The target is chemokine (C-C motif) ligand 33, duplicate 3 precursor, from Cypriniformes.

Target sequence: MRASSVFLLLGLTVLMAWTSEAQPAIPEPCCFNFIDFPIPANKVVSAVRTVSRCAVKGIVVTTPRTQFCVKPDEDWIKPIMEKQQ

Starting antibody Fv, with heavy (HC) and light (LC) chains each numbered sequentially: VH: EVQLVQSGAEVKKPGESLKISCKGSGYTFIHYGIGWVRQMPGKGLEWMGIIHIEYSFIRYSPSFQGQVTISADKSITTAYLQWSSLKASDTAMYYCARHDVGQGLDYWGQGTLVTVSS VL: DIVMTQTPLSSPVTLGQPASISCRSSQSLLDPGGRQRLSWLQQRPGQPPRLLIYDASNRFSGVPDRFSGSGAGTDFTLKISRVEAEDVGVYYCMQLQKSPLTFGGGTKVEIK

The predicted pose of the binder on its target:
Amino acid sequence: MRASSVFLLLGLTVLMAWTSEAQPAIPEPCCFNFIDFPIPANKVVSAVRTVSRCAVKGIVVTTPRTQFCVKPDEDWIKPIMEKQQ
Amino acid sequence: EVQLVQSGAEVKKPGESLKISCKGSGYTFIHYGIGWVRQMPGKGLEWMGIIHIEYSFIRYSPSFQGQVTISADKSITTAYLQWSSLKASDTAMYYCARHDVGQGLDYWGQGTLVTVSS
Amino acid sequence: DIVMTQTPLSSPVTLGQPASISCRSSQSLLDPGGRQRLSWLQQRPGQPPRLLIYDASNRFSGVPDRFSGSGAGTDFTLKISRVEAEDVGVYYCMQLQKSPLTFGGGTKVEIK
């Protein structure tokens, strides 16, 4: 856009500020124990796979109260991973 | 406002079937689980199993696996505990409780007394 | 399974005096988020259990502040600062760390 140079710069600055989709800095813990029951979808704030350097693959699920380790092969977690909201 | 209302007391004979209910209200039913807890006369609490409604996820305590069936009907916000063939040793108080992943078994039903005698 | 052991089995207490109940788990109840996955329940005579304390130390809604919980790992305590007549009943600890959920054997609090 023309007004574009100023709106582009302000728009880009504001868009970069607003569209900075940098997720919250999440500790990159490894999982050693896993929960045995599902977490309701409405309680999931985030679900992030553990890094490949971890000895065991896991999913760290953050809820408003705490974090849980979930096995990646659980059927109930898969739709949650796809949504990421 | 959160309430769990259980079906009434039952008097049964050995070999009969039974299905008792736990109706939840005042909350979004599918966002929580329903656990079942047995209390034998004069004894403590025993976790029987749980259903998480959203996923139809059911887990039984090993002590109760194959002894009972846990189910739910989302449309009427009701969970069930069911026996195909009652035994005298099934005489107990049965509680349902709502399972919140954070707070645990936070709200409890009033209990259903089941008496099985010849 | 995680085994929960409560002591004492019975706690007779003079009205207005404190009571203390101990619970020990066979495994740590610390979860990855730093929470202690232990609850305390109260069962008054003839009534269903009710939740008092979750995550070892958090009072549930509507629970008087004379009830407090503490502890970490495998050792946990419920305290009643001043026992009232309505506090008579059986108290259970319960772990929520691992399925199957398991309870302590219970502690009967009674007025002497």

All structures and outcomes come from computational modelling of the interface, and none has been confirmed by experiment.

The first mutant carries HC E54W, replacing a CDR-H2 glutamate that hydrogen bonds to the backbone of target A41. It scores far below the starting design, which serves as the reference. No reliable pose emerges, but tryptophan cannot accept a hydrogen bond as glutamate does and may be too bulky here.

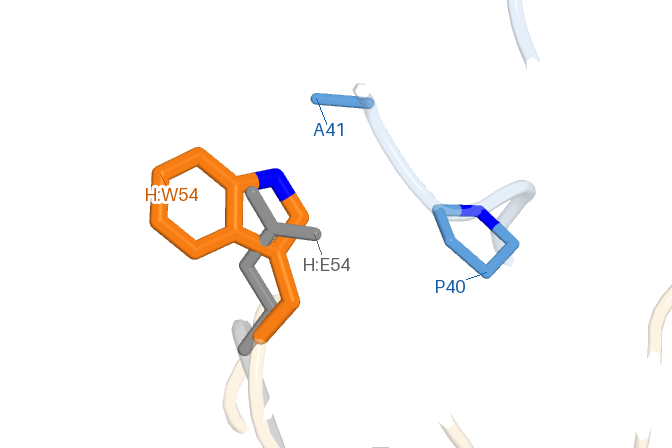
HC E54W is overlaid on the reference pose near target P40 and A41, with the old side chain gray, the new one orange and target residues blue. These views use one predicted model apiece and draw its polar contacts as dashes; only those that persist from model to model count as bonds in the text.

HC Y32L is combined with LC R35Y. The tyrosine grazes target K43, while the arginine lies against target R65 and T66 and hydrogen bonds to the R65 backbone. Predicted binding is much weaker than for the reference. The complex is not modelled with confidence, and neither substitution can be singled out.

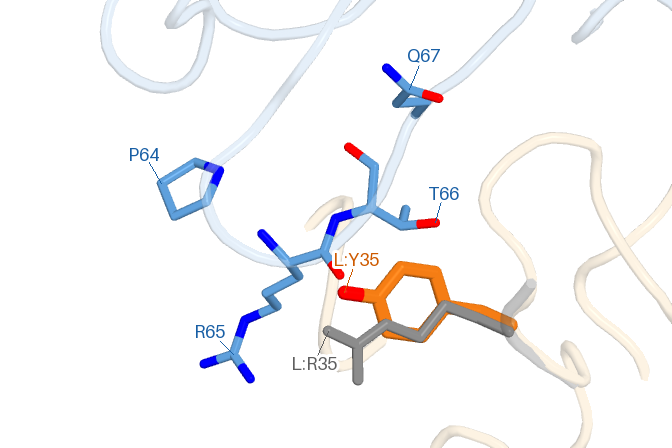
LC R35Y is overlaid on the reference pose beside target R65 and T66.

HC H31N and HC Y55E come next. The histidine hydrogen bonds to target N42; the tyrosine rests on target P38, I39 and W76 and bonds to the backbone of I39 and A41. The pair is predicted to be highly damaging. The pose is uncertain, though a carboxylate may be poorly suited to this largely nonpolar patch.

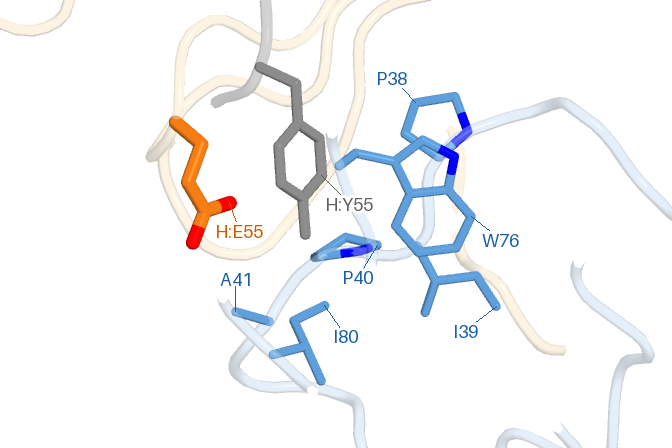
HC Y55E is shown with target P38, I39, A41 and W76.

HC Y55I changes the same tyrosine, and LC G33L replaces a glycine lying at the edge of target T66 and Q67. This mutant scores far below the reference and has no dependable pose. Isoleucine may fit the tyrosine's site badly, or leucine may strain CDR-L1.

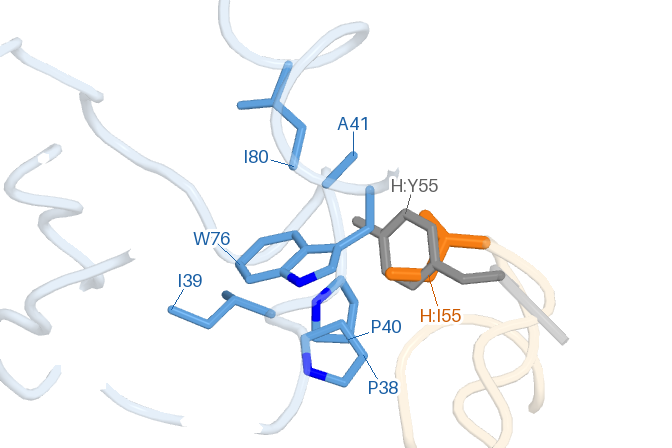
HC Y55I appears beside target P38, I39 and W76.

HC Y55M again alters the contact with target P38, I39 and W76, now alongside LC S99K. This CDR-L3 serine touches target D36 and hydrogen bonds to it through its own backbone. The substitutions are predicted to diminish binding. Lysine might seem a natural partner for aspartate, but there is no trustworthy structure to show such a pairing or explain the loss.

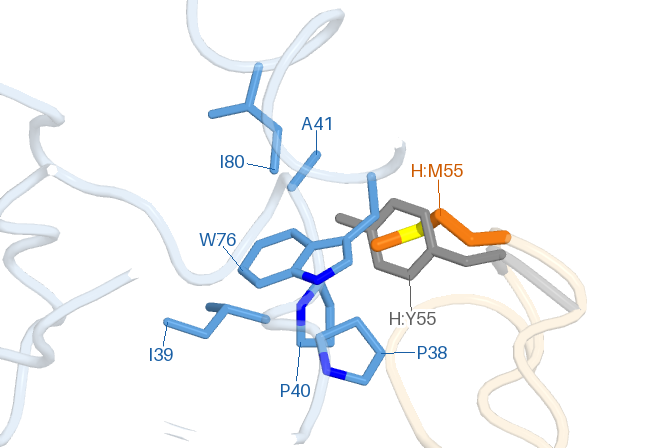
HC Y55M is drawn with target P38, I39 and W76.

HC Y32L and HC E54L together replace the residues that skim target K43 and bond to the backbone of target A41. Predicted binding is weaker than for the reference. The pose is unresolved, but leucine, like tryptophan, removes the hydrogen bond acceptor at HC 54, a possible common cause.

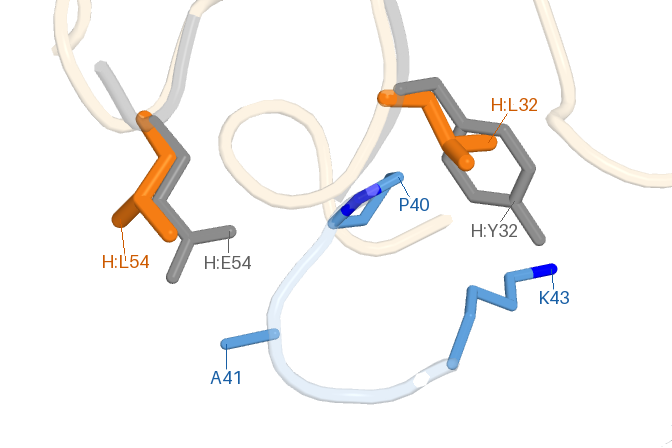
HC E54L and HC Y32L are overlaid on the reference pose near target P40, A41 and K43.

HC Y55R, on its own, replaces the tyrosine that spans target P38, I39, A41 and W76. It is predicted to be tolerated, scoring level with the reference. Arginine keeps only the W76 contact, while HC H52 gains contact with target F37, HC E54 meets target P40, and LC S99 adds a hydrogen bond to target D36. These gains may compensate, so the tyrosine's hydrogen bonds appear dispensable.

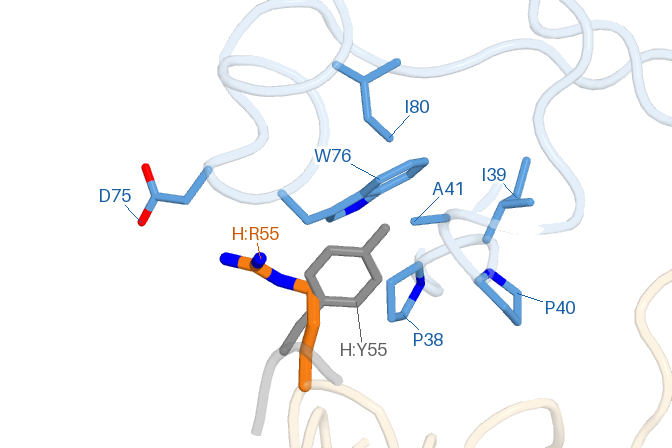
HC Y55R is shown with target P38, D75 and W76.

HC Y32E changes the tyrosine bordering target K43, and LC D31N changes an aspartate that hydrogen bonds to target T66. Predicted binding is essentially unchanged, and the reference stays. The glutamate forms a salt bridge with K43, and the asparagine keeps the T66 bond while adding one to the backbone of target Q67. The cost of stripping water from these polar groups may cancel their benefit.

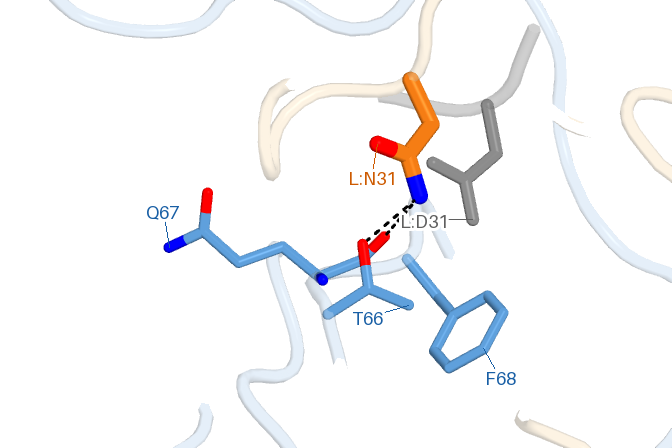
LC D31N appears with target T66, Q67 and F68.

In CDR-H3, HC G102L and HC Q103D replace neighbours that only brush target R65. The mutant scores above the starting design and becomes the reference. Leucine settles against target R65 and F68, aspartate forms a salt bridge with R65, and HC W47 gains contact with target F37. Added nonpolar contact and charge pairing plausibly both help, although their shares cannot be separated.

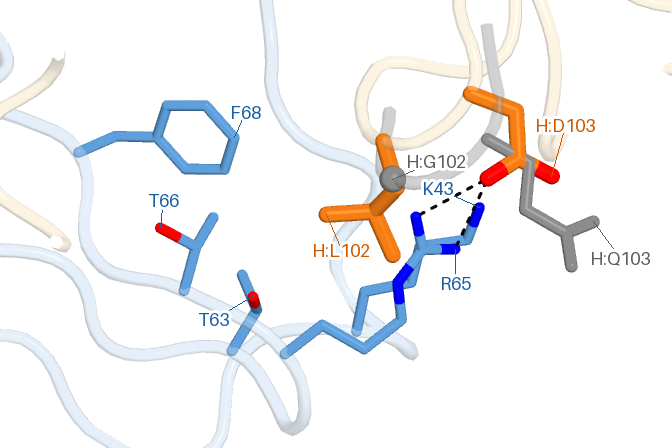
HC G102L and HC Q103D are drawn with target K43, R65 and F68.

On this background, HC Y32W is paired with LC P32L. The tyrosine has only marginal contact with target K43, whereas the proline sits against target F68 and C69. The pair is predicted to diminish binding sharply. Without a reliable pose, crowding by tryptophan and altered CDR-L1 shape both remain possible.

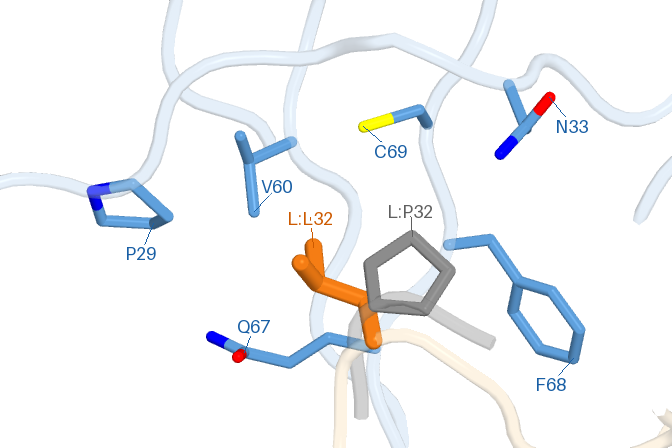
LC P32L is shown near target V60, F68 and C69.

HC F57E replaces a ring touching target F37, P38 and W76. With it comes LC R35D, at an arginine that contacts target T66 and bonds to the backbone of target R65, close to that residue's positive charge. The mutant scores about the same as the reference and is not retained. The glutamate keeps P38 but approaches the acidic target E74, while the aspartate hydrogen bonds to T66. Relief of one repulsion may offset the creation of another.

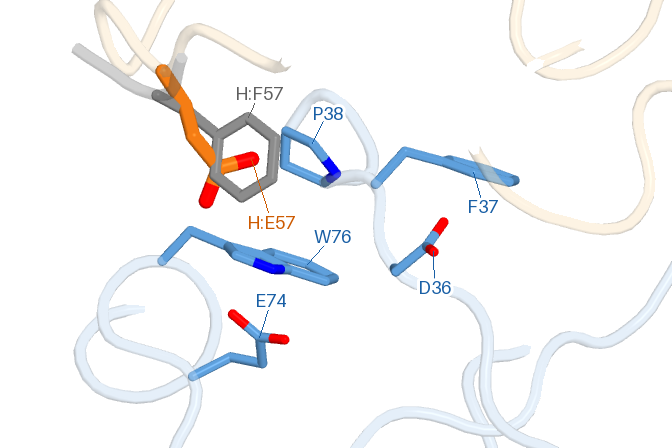
HC F57E appears with target F37, P38, E74 and W76.

HC Y32L is next combined with HC Y55E. The first tyrosine skirts target K43; the second now covers target P38, I39, P40 and W76 and retains its bonds to the target backbone. Predicted binding is far weaker, and the placement is uncertain. Both mutants containing HC Y55E fare similarly, consistent with an acid being unwelcome here, though neither isolates it.

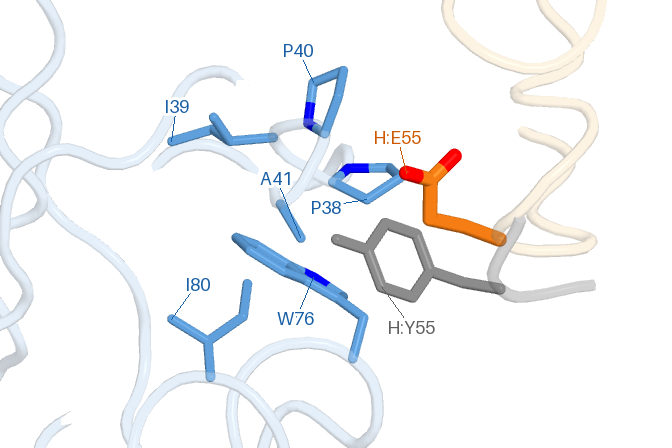
HC Y55E is drawn against target P38, I39, P40 and W76.

HC V101Y enlarges a valine resting on target P40 and F68, and LC G33N replaces a glycine whose backbone now hydrogen bonds to that of target Q67. The mutant scores below the reference. Both new residues make wider contacts, including hydrogen bonds from tyrosine to target T63 and from asparagine to target T66. However, HC W47 and HC I50 lose target F37, and HC Y55 no longer lies against target I39, suggesting that the added bulk shifts the surrounding fit.

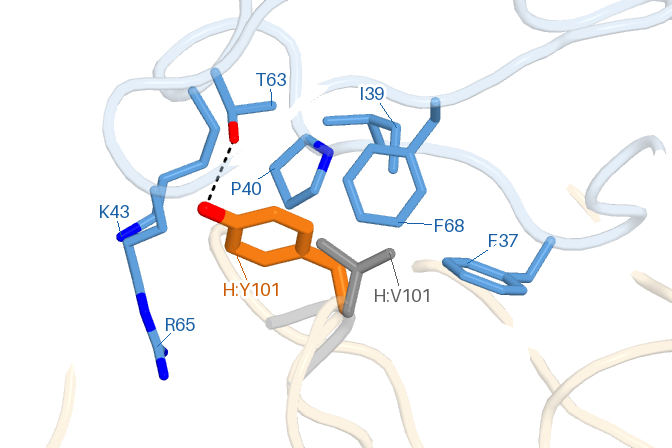
HC V101Y is shown among target P40, K43, T63 and F68.

HC Y55T shortens the tyrosine over target P38 to P40 and W76, while HC L102W enlarges the leucine on target R65 and F68. The combination is predicted to be tolerated, with no gain, and the reference stands. Threonine retains only W76, whereas tryptophan extends to target K43, T63 and P64 and hydrogen bonds to T63. The effects may balance, or each may be small.

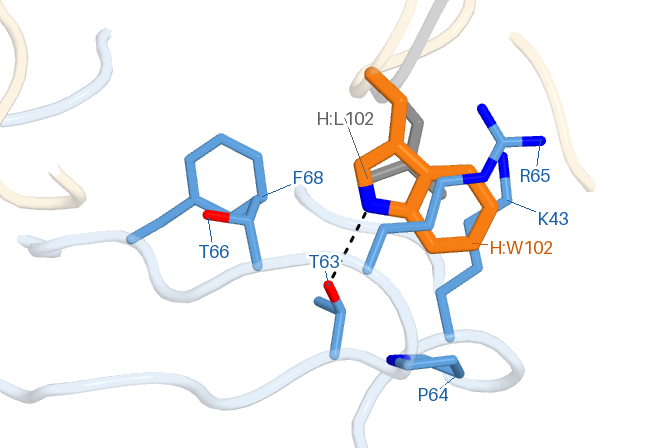
HC L102W appears with target K43, T63, P64, R65 and F68.

LC S99E replaces the serine that touches target D36 and F37 and bonds to D36 through its backbone. It is predicted to boost binding greatly, and this mutant becomes the reference. Glutamate preserves the backbone bond and the F37 contact but brings its charge near the acidic D36, so local contacts do not explain the gain. The interface may settle differently: HC V101 gains F37, and both it and HC L102 reach target K43, while HC W47, HC I50 and HC F57 lose F37.

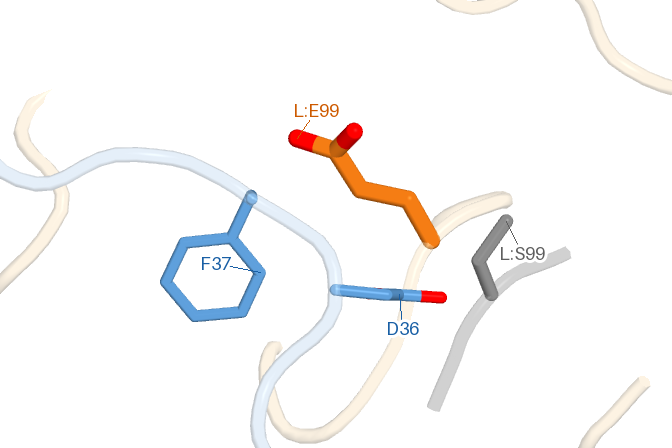
LC S99E is drawn beside target D36 and F37.

LC R37N shortens a CDR-L1 arginine that leans on target F68. The substitution is predicted to be severely damaging. Asparagine makes no consistent target contact; LC P32 also loses F68, and LC R35 loses its bond to the backbone of target R65. The long arginine probably both covers the aromatic ring and helps position the loop.

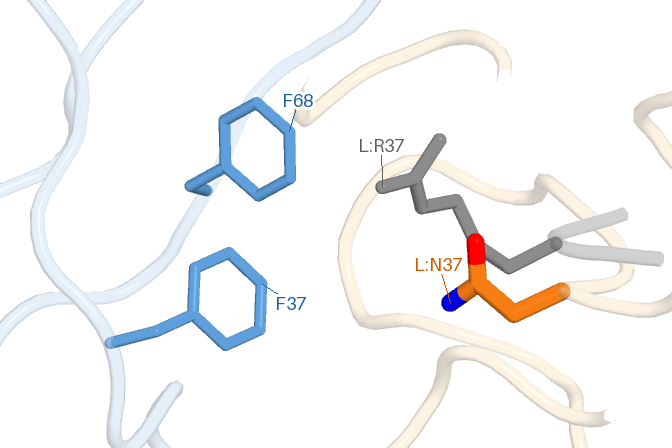
LC R37N is shown with target F37 and F68.

LC P32F and LC R35K alter the same loop. The proline contacts target Q67, F68 and C69, and the arginine touches target T66 and bonds to the backbone of target R65. The pair is predicted to be advantageous and is retained. Phenylalanine gives up F68 but keeps Q67 and C69 and reaches target P29 and V60. Lysine keeps only T66, and LC G33 regains its backbone bond to Q67. Better coverage of nonpolar surface is a plausible reason, although neither substitution is tested alone.

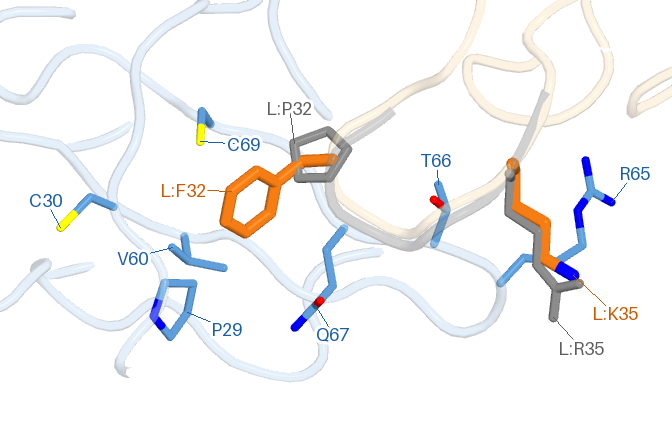
LC P32F and LC R35K appear with target P29, V60, T66, Q67 and C69.

This last mutant is the best overall. It carries HC G102L, HC Q103D, LC P32F, LC R35K and LC S99E, scores far above the starting design, and has a confidently predicted interface.

Final sequence: VH: EVQLVQSGAEVKKPGESLKISCKGSGYTFIHYGIGWVRQMPGKGLEWMGIIHIEYSFIRYSPSFQGQVTISADKSITTAYLQWSSLKASDTAMYYCARHDVLDGLDYWGQGTLVTVSS VL: DIVMTQTPLSSPVTLGQPASISCRSSQSLLDFGGKQRLSWLQQRPGQPPRLLIYDASNRFSGVPDRFSGSGAGTDFTLKISRVEAEDVGVYYCMQLQKEPLTFGGGTKVEIK

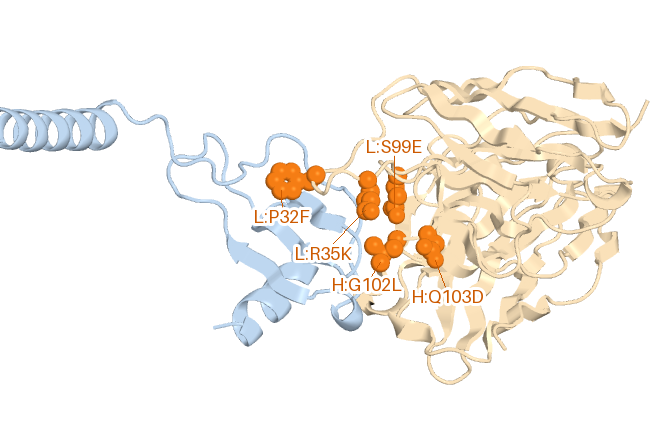
The whole final complex is shown with the target pale blue, the binder pale orange and side chains that differ from the start as orange spheres.

The predictions favor a binder that covers the target's nonpolar surface around F37, I39, P40 and F68 and offers acidic partners to target R65. Valine at HC 101 and a sizeable hydrophobic residue at HC 102 supply the cover, while HC D103 and LC D55 form the salt bridges. The clearest single-substitution evidence supports glutamate at LC 99, arginine at LC 37 against target F68, and glutamate over tryptophan at HC 54 beside the backbone of target A41. An aromatic ring at LC 32, reaching target P29 and V60, is favored together with lysine at LC 35. At HC 55, tyrosine makes the broadest contacts, but arginine is tolerated, as is threonine alongside HC L102W, and all three touch target W76.

The predictions disfavor hydrophobic replacements at HC 54 and shortening LC R37 to asparagine. With less certainty, because the substitutions come in pairs, they also disfavor glutamate, isoleucine or methionine at HC 55, leucine or tryptophan at HC 32, tyrosine at HC 101, and loss of the glycine at LC 33. Extra contacts or apparently matching charges do not by themselves ensure stronger predicted binding.